An arginine on a helix sits at the centre of this binding site, with lysines on either side. It belongs to the target, a DUF6950 domain-containing protein from Hyphomicrobiales. The binder is an antibody Fv, numbered sequentially along each chain. All structures and binding changes here come from a computational model's assessment of predicted interfaces, not from measurement.

Target sequence: MKHPDWEKRLVAVTERHLRTPCVWGEDDCLLTVADAIEAMTGTDHAADIRGKYKSKTGAYRLIKKRGYPDLASVLGSLFEGIPPAIAMRGDVGIYDSTAGYFTEYGFALKADDGLRFIPRTMVDKAFKVT

Starting design: VH: QVQLQESGPGLVKPSETLSLTCTVSGFSVKNADWHWVRQAPGKGLEWLGVIYPPGLTDYNTPFTSRLTISVDTSKNQFSLKLSSVTAADTAVYYCAREDDNYLAHWGQGTLVTVSS VL: EIVLTQSPDFQSVTPKEKVTITCRASQSVSDGLHWYQQKPDQSPKLLIKHADKLESGIPSRFSGSGSGTDFTLTINSLEAEDAATYYCQQFSDPPMTFGQGTKLEIK

Predicted starting complex, target first:
Amino acid sequence: MKHPDWEKRLVAVTERHLRTPCVWGEDDCLLTVADAIEAMTGTDHAADIRGKYKSKTGAYRLIKKRGYPDLASVLGSLFEGIPPAIAMRGDVGIYDSTAGYFTEYGFALKADDGLRFIPRTMVDKAFKVT
Amino acid sequence: QVQLQESGPGLVKPSETLSLTCTVSGFSVKNADWHWVRQAPGKGLEWLGVIYPPGLTDYNTPFTSRLTISVDTSKNQFSLKLSSVTAADTAVYYCAREDDNYLAHWGQGTLVTVSS
Amino acid sequence: EIVLTQSPDFQSVTPKEKVTITCRASQSVSDGLHWYQQKPDQSPKLLIKHADKLESGIPSRFSGSGSGTDFTLTINSLEAEDAATYYCQQFSDPPMTFGQGTKLEIK
């Protein structure tokens, strides 16, 4: 359930990550999406893994230990899958096996030196955040 | 008391598939992460891979195309298959249980020789 | 991949003396460095877990120290039965890796 001012909270979390370098275990593509969801809903789905890995491979190992083969299956366990074409600001998704979220500026992805935005038409899978 | 025992053929012909089984006693195979590690004669330890409950795996990069690790919960066993073997795959093969990133429980090891 | 480099590769030591073996990781593993002893024709045996935690049943003359990238295994008052090859290991980040080994022999 989204907070009543979730849109304002989504803007704030996006601004925090905009120029924040990617650091696995602290501010990476997995945790950036988790932070966006937490800002909107109050729930941190990554609480038990923050600081527990140092690389992309380490992050994916922790996901596998939970029984998920990839990030898409994690998101699908939490949220309903939807066509990317109907995804709205605040929804989450997958591009090239990497997690991201929809904003008014496009689909946000964590990159080495902050966020990059790509057109929604490039998104492979989308999930409705409720 | 957890015990692990490797079993399988000690001799395998080149290009064939090496197949080993680790039988676990005193502990349920579904409640831990299970590893295969090998050691060529006179050499150091080489990690092959791990199987996680409920059956997802990670393999060391050189082996990703040839290695399959699987689990049989009804027999309380996990297995290794290594396809297309060469003499370089001659080694003692160990199965082991992981406890928080370390391996406290090892099998006795089984030598597998790859030879014509 | 995190490379573990042990030093020395080989050491001939006198009984009752103190022995130190080092392990250096190419990247930080925090306290995620573990030590094993392997005698000829035997499986590796865990000695030290998480840098400095002695495994149950291991004599107290074995100890470990370090954090991050630099780790030490110490044997206080070496005994003849300690002649073996010693390995460090990490799985803080895949793949699991081992040091190249340090062989100890008794003079």
């Amino acid at each position: 359930m989204k907070h009543p001012d979730w849109e304002k909270r989504l803007v704030a979390v996006t601004e925090r990550h905009l120029r924040t370098p990617c650091v696995w275990g602290e501010d990476d593509c997995l945790l950036t999406v988790a932070d966006a969801i937490e800002a909107m809903t109050g729930t941190d789905h990554a609480a038990d893994i923050r600081g527990k890995y140092k690389s992309k491979t380490g992050a994916y190992r922790l996901i596998k230990k939970r029984g998920y083969p990839d990030l898409a299956s994690v998101l699908g366990s939490l949220f309903e899958g939807i066509p990317p074409a109907i995804a709205m600001r605040g929804d989450v998704g997958i591009y090239d096996s990497t997690a991201g979220y929809f904003t008014e500026y496009g689909f946000a992805l964590k990159a080495d030196d902050g966020l990059r935005f790509i057109p929604r038409t490039m998104v492979d899978k989308a999930f409705k955040v409720t | 008391q957890v015990q692990l025992q490797e079993s399988g053929p000690g001799l395998v012909k080149p290009s064939e598939t090496l197949s080993l089984t680790c039988t676990v006693s005193g502990f349920s195979v579904k409640n831990a992460d299970w590893h295969w590690v090998r050691q060529a004669p006179g050499k150091g330890l080489e990690w092959l891979g791990v199987i996680y409950p409920p059956g997802l795996t990670d393999y060391n990069t050189p082996f990703t195309s040839r290695l399959t690790i699987s689990v049989d919960t009804s027999k309380n066993q996990f297995s290794l298959k290594l396809s297309s073997v060469t003499a370089a795959d001659t080694a003692v093969y160990y199965c082991a249980r992981e406890d928080d990133n370390y391996l406290a429980h090892w099998g006795q090891g089984t030598l597998v020789t790859v030879s014509s | 991949e995190i490379v573990l480099t042990q030093s020395p590769d080989f050491q001939s030591v006198t009984p009752k003396e103190k022995v130190t073996i080092t392990c250096r990781a190419s990247q930080s593993v925090s306290d995620g460095l573990h030590w094993y002893q392997q005698k000829p024709d035997q499986s590796p045996k865990l000695l030290i877990k998480h840098a400095d935690k002695l495994e149950s049943g291991i004599p107290s003359r074995f100890s470990g120290s370090g954090s991050g990238t630099d780790f030490t295994l110490t044997i206080n008052s070496l005994e003849a039965e300690d002649a073996a090859t010693y390995y460090c290991q990490q799985f803080s980040d895949p793949p699991m890796t081992f040091g190249q080994g340090t062989k100890l022999e008794i003079k």

That arginine, target R61, is initially surrounded by heavy-chain Y52, E98 and N101 and light-chain F91 and P94. Nearby, target K64 forms a salt bridge with heavy-chain D58, and target K65 with heavy-chain D33. Each round modifies the template, meaning the best design so far, and is judged against it.

## Round 1

Following N to D at heavy-chain position 101, V to I at light-chain position 29 and D to S at light-chain position 93, the binder is predicted to bind more weakly. In the template, heavy-chain N101 hydrogen-bonds to target R61, light-chain D93 hydrogen-bonds to target S55, and light-chain V29 grazes target K54. The variant cannot be placed reliably, and no single substitution can be blamed. None is kept.

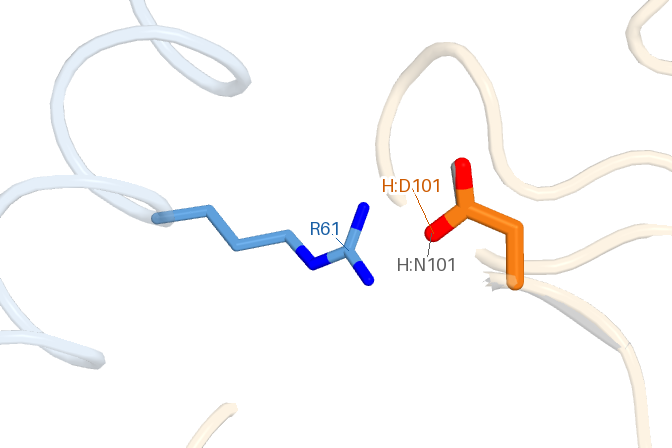
N to D at heavy-chain position 101 is overlaid on the template's pose near target R61, with the old side chain gray, the new one orange and the target blue. Only one of the repeated predictions is pictured each time, with dashes for its possible hydrogen bonds; only those that persist from model to model count as bonds in the text.

## Round 2

The mutant with D to Y at light-chain position 93 should bind less avidly than the template. Aspartate hydrogen-bonds to target S55, while the tyrosine variant yields no dependable geometry. A small acidic group may suit this loop, next to target K54, better than a bulky ring. Aspartate stays.

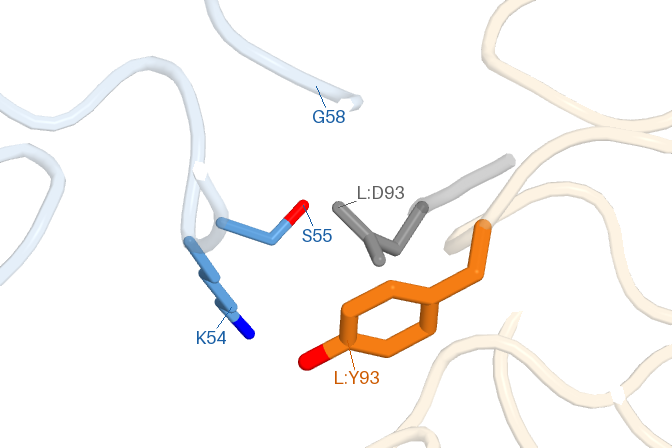
D to Y at light-chain position 93 is shown with target K54, S55 and G58.

## Round 3

With L to F at heavy-chain position 56, the binder's hold is expected to stay about the same. Phenylalanine rests against target K64, G67, Y68 and P69, just as leucine does. Either hydrophobic side chain seems able to cover this junction of helix and loop. The template retains leucine.

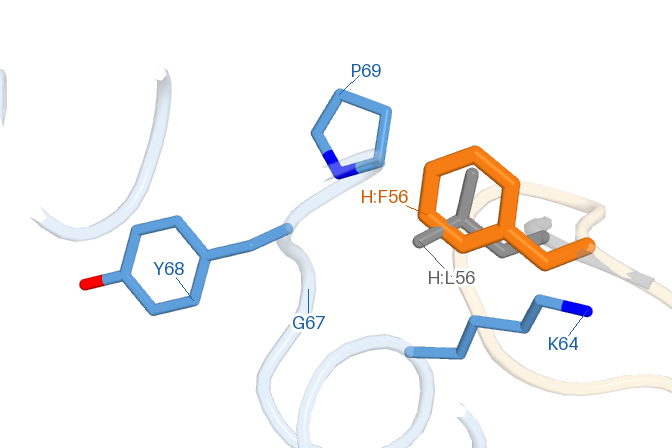
L to F at heavy-chain position 56 is shown with target K64, G67, Y68 and P69.

## Round 4

The predicted consequence of L to D at heavy-chain position 56 is weakened binding. Leucine covers target K64, G67, Y68 and P69, but where aspartate would sit is uncertain. A short, charged side chain probably cannot replace that nonpolar packing, even with a lysine nearby. The substitution is dropped.

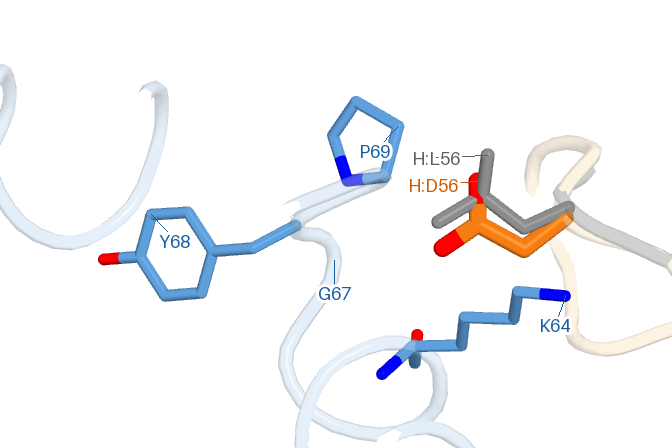
L to D at heavy-chain position 56 is overlaid on the template's pose beside target K64, G67, Y68 and P69.

## Round 5

The variant with D to W at heavy-chain position 33 shows improved binding in the model. This CDR-H1 residue trades its salt bridge with target K65 for packing against the same lysine. Hydrogen bonds also appear between heavy-chain Y52 and target R61, and between the light-chain S28 backbone and target K54. A broad ring against the lysine's hydrocarbon stem may be worth more than the charge pair. This variant becomes the template.

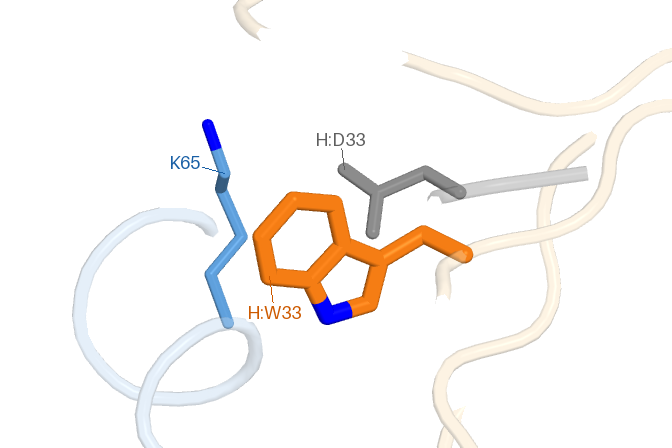
D to W at heavy-chain position 33 is shown with target K65.

## Round 6

Following S to G at light-chain position 92, the binder is predicted to bind about as strongly as before. Both residues only brush target K52 from CDR-L3, so the serine hydroxyl appears to add little. The template is unchanged.

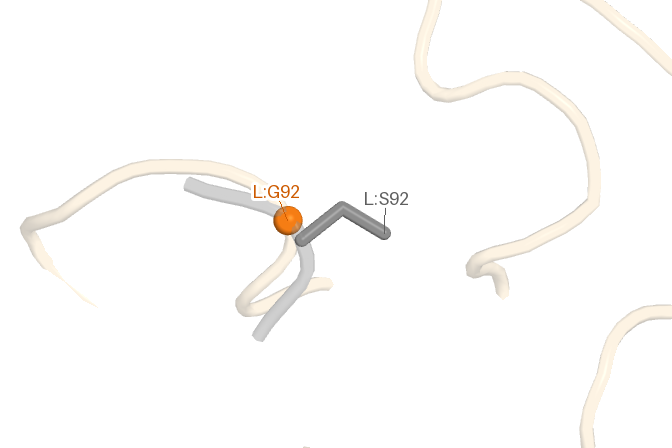
S to G at light-chain position 92 is shown with no target residue close enough to draw.

## Round 7

The mutant with L to Y at heavy-chain position 56 should bind far less avidly than the template. Leucine now lies against target K64 and P69, and the tyrosine variant has no trustworthy placement. Since phenylalanine is tolerated in round 3, the added hydroxyl is a plausible cause, although the template has changed in between. Leucine stays.

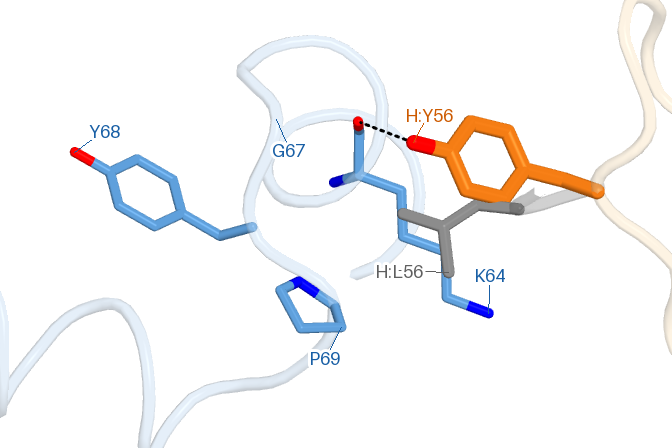
L to Y at heavy-chain position 56 is shown with target K64, G67, Y68 and P69.

## Round 8

With P to K at heavy-chain position 54, the binder's hold is expected to tighten. In the current template, this CDR-H2 proline makes no consistent target contact. Lysine reaches target G67, and heavy-chain W33 gains a hydrogen bond to the backbone of target K65. Charge attraction is an unlikely explanation at so basic a site; longer reach or a more adaptable loop seems likelier. The substitution joins the template.

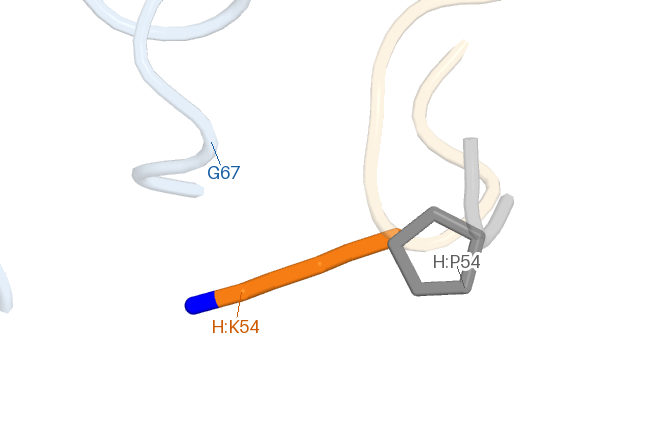
P to K at heavy-chain position 54 is shown with target G67.

## Round 9

The computed consequence of Y to K at heavy-chain position 52 is greatly weakened binding. Tyrosine hydrogen-bonds to target R61 and lies across target R61, K64 and K65. The variant's placement is unresolved, but losing the ring and adding a positive charge among these basic residues are both plausible costs. Tyrosine is retained.

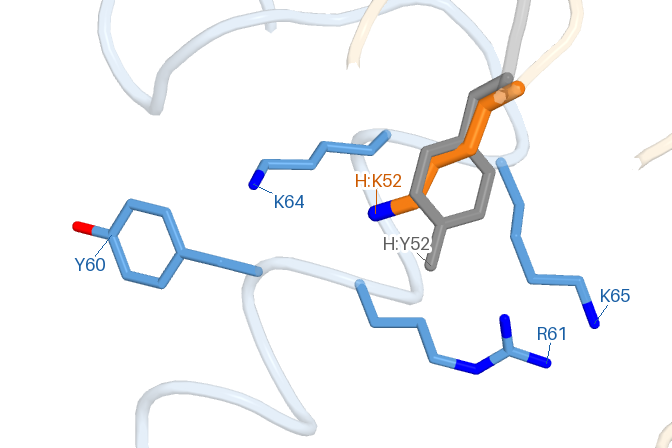
Y to K at heavy-chain position 52 is overlaid on the template's pose beside target Y60, R61, K64 and K65.

## Round 10

The variant combining K to S at heavy-chain position 30, F to I at light-chain position 91 and S to L at light-chain position 92 shows improved predicted binding. Heavy-chain position 30 has no lasting target contact before or after. Light-chain I91 packs against target R61, as phenylalanine does. Light-chain L92 settles against target K54, whereas serine only skims target K52 and Y53. That new packing may help, but no substitution is tested alone. All three enter the template.

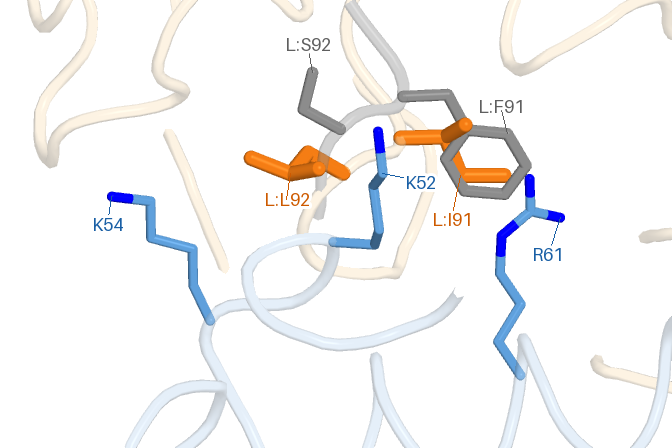
S to L at light-chain position 92 and F to I at light-chain position 91 are shown with target K52, K54 and R61.

## Round 11

Following W to D at heavy-chain position 33, the binder is predicted to bind much more weakly. Aspartate still packs against target K65 and restores the salt bridge. However, the hydrogen bond to that lysine's backbone disappears, as does the one between heavy-chain Y52 and target R61. Together with round 5, this suggests that tryptophan also helps position the tyrosine. Tryptophan stays.

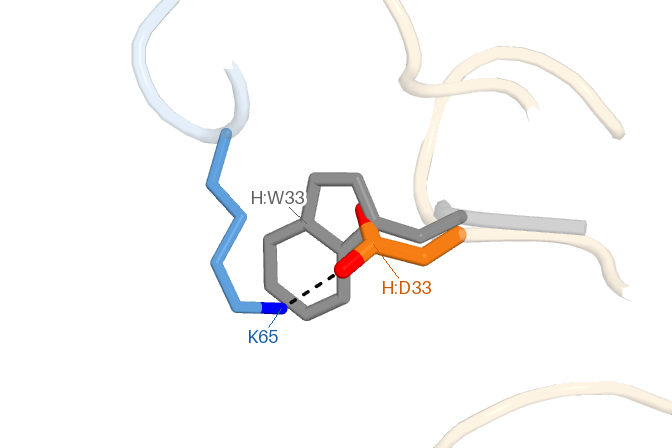
W to D at heavy-chain position 33 is shown with target K65.

## Round 12

The mutant with P to S at heavy-chain position 53 should bind far less avidly than the template. Proline makes only glancing contact with target K64, K65 and G67. Serine has no persistent contact, and heavy-chain Y52 loses its hydrogen bond to target R61. Proline's restricted backbone may hold CDR-H2 in the shape its neighbour needs. The template keeps it.

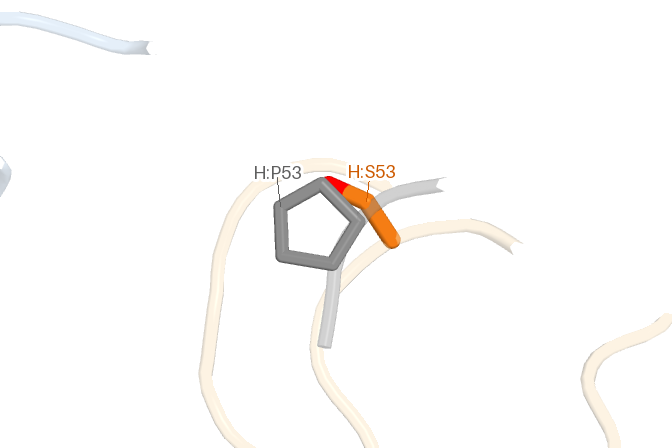
P to S at heavy-chain position 53 is shown with the old binder overlaid on the new pose and no target residue close enough to draw.

## Round 13

With P to A at heavy-chain position 53, the binder's hold is expected to loosen sharply. The variant gives no reliable complex, and proline's faint contacts with target K64, K65 and G67 hardly explain so large a loss. With small polar and nonpolar replacements both faring poorly, loop shape is the likelier reason. Proline again stays.

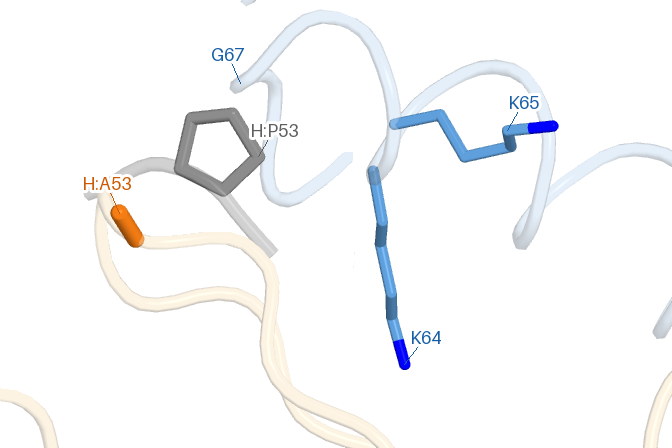
P to A at heavy-chain position 53 is overlaid on the template's pose beside target K64, K65 and G67.

## Round 14

The modelled consequence of P to D at light-chain position 94 is much weaker binding. This CDR-L3 proline fits against target T57, G58 and R61, while aspartate keeps only target T57. New hydrogen bonds join heavy-chain N101 to target K65 and the light-chain I91 backbone to target R61, but they apparently cannot offset the lost fit against the helix. The substitution is set aside.

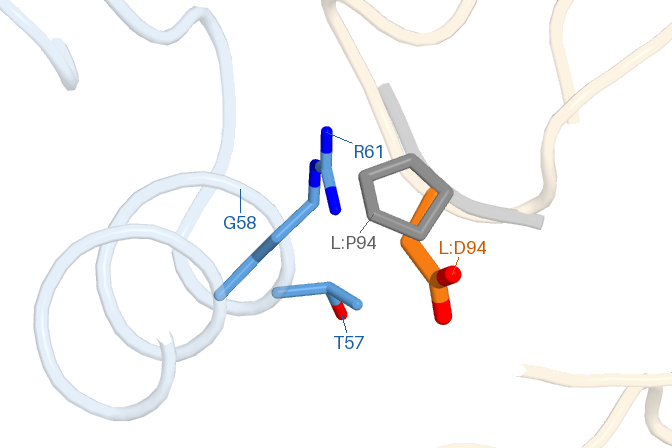
P to D at light-chain position 94 is shown with target T57, G58 and R61.

## Round 15

The variant with P to Y at light-chain position 94 shows greatly reduced binding in the model. Tyrosine keeps the packing against target T57 and R61 and adds a hydrogen bond to the arginine. Contact with target G58 is lost, along with the hydrogen bond between the heavy-chain T57 backbone and target K64. Both replacements give up the glycine contact, suggesting that compact proline suits this stretch of helix. The template is unchanged.

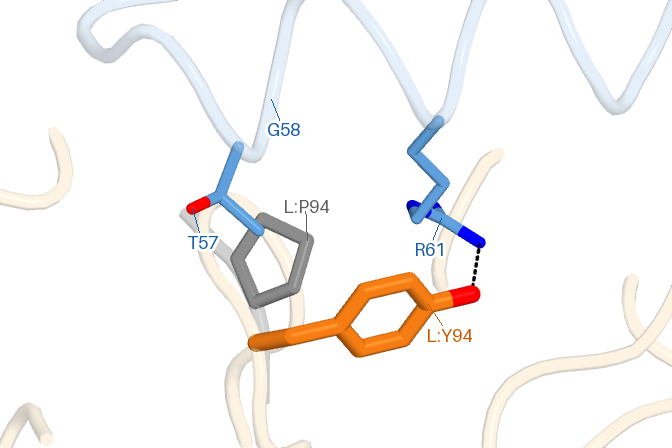
P to Y at light-chain position 94 is shown with target T57, G58 and R61.

## Round 16

Following N to D at heavy-chain position 101, the binder is predicted to bind about as strongly as before. This CDR-H3 residue exchanges a hydrogen bond to target R61 for salt bridges with target R61 and K65. The cost of stripping water from the charge may cancel the added attraction. This hints that the loss in round 1 involves the light-chain substitutions, though the templates differ. Asparagine stays.

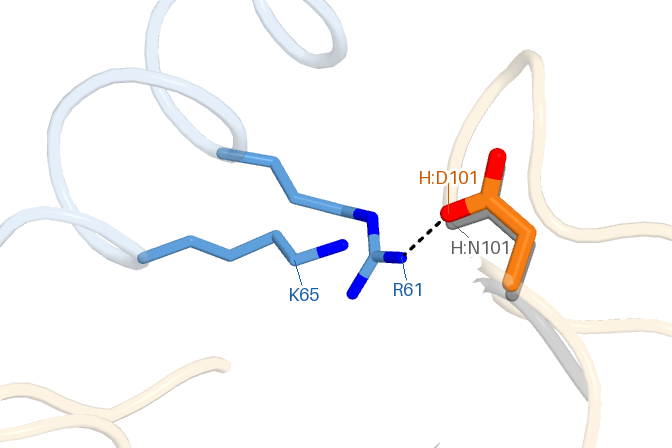
N to D at heavy-chain position 101 is shown with target R61 and K65.

## The best design

The round 10 template is the best overall, with far better predicted binding than the start and an interface modelled with moderate confidence. It carries heavy-chain S30, W33 and K54 and light-chain I91 and L92.

Final sequence: VH: QVQLQESGPGLVKPSETLSLTCTVSGFSVSNAWWHWVRQAPGKGLEWLGVIYPKGLTDYNTPFTSRLTISVDTSKNQFSLKLSSVTAADTAVYYCAREDDNYLAHWGQGTLVTVSS VL: EIVLTQSPDFQSVTPKEKVTITCRASQSVSDGLHWYQQKPDQSPKLLIKHADKLESGIPSRFSGSGSGTDFTLTINSLEAEDAATYYCQQILDPPMTFGQGTKLEIK

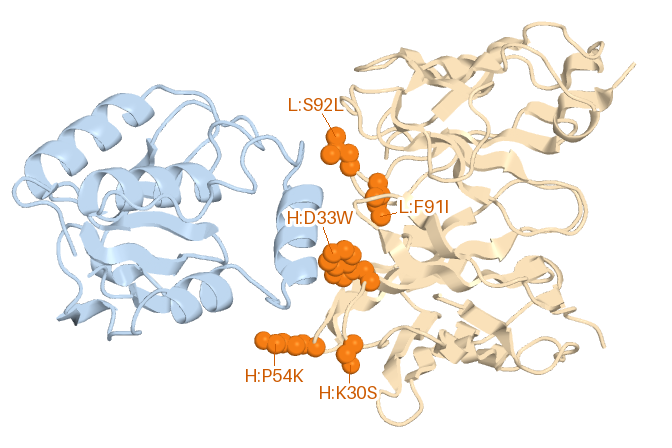
The whole final complex is shown with the target pale blue, the binder pale orange and the side chains that differ from the start as orange spheres.

## What the target wants

The predictions favor a binder that packs closely around target R61, K64 and K65 while supplying polar partners for their charged tips. Aromatic heavy-chain W33 and Y52 provide both packing and hydrogen bonds. Acidic heavy-chain D58 pairs with target K64, and heavy-chain E98 with target R61 and K65, though neither acid is varied here. Heavy-chain position 101 accepts asparagine or aspartate.

Around this core, the model prefers proline at heavy-chain position 53 and light-chain position 94, lysine over proline at heavy-chain position 54, and nonpolar leucine or phenylalanine at heavy-chain position 56. It also favors light-chain D93 facing target S55. Aliphatic light-chain I91 and L92 are supported only as a set with heavy-chain S30.

The predictions argue against replacing either favored proline, putting aspartate or tyrosine at heavy-chain position 56, or exchanging the central aromatics for charged residues. Even on this positively charged surface, they do not favor a new salt bridge or hydrogen bond that comes at the expense of close fit.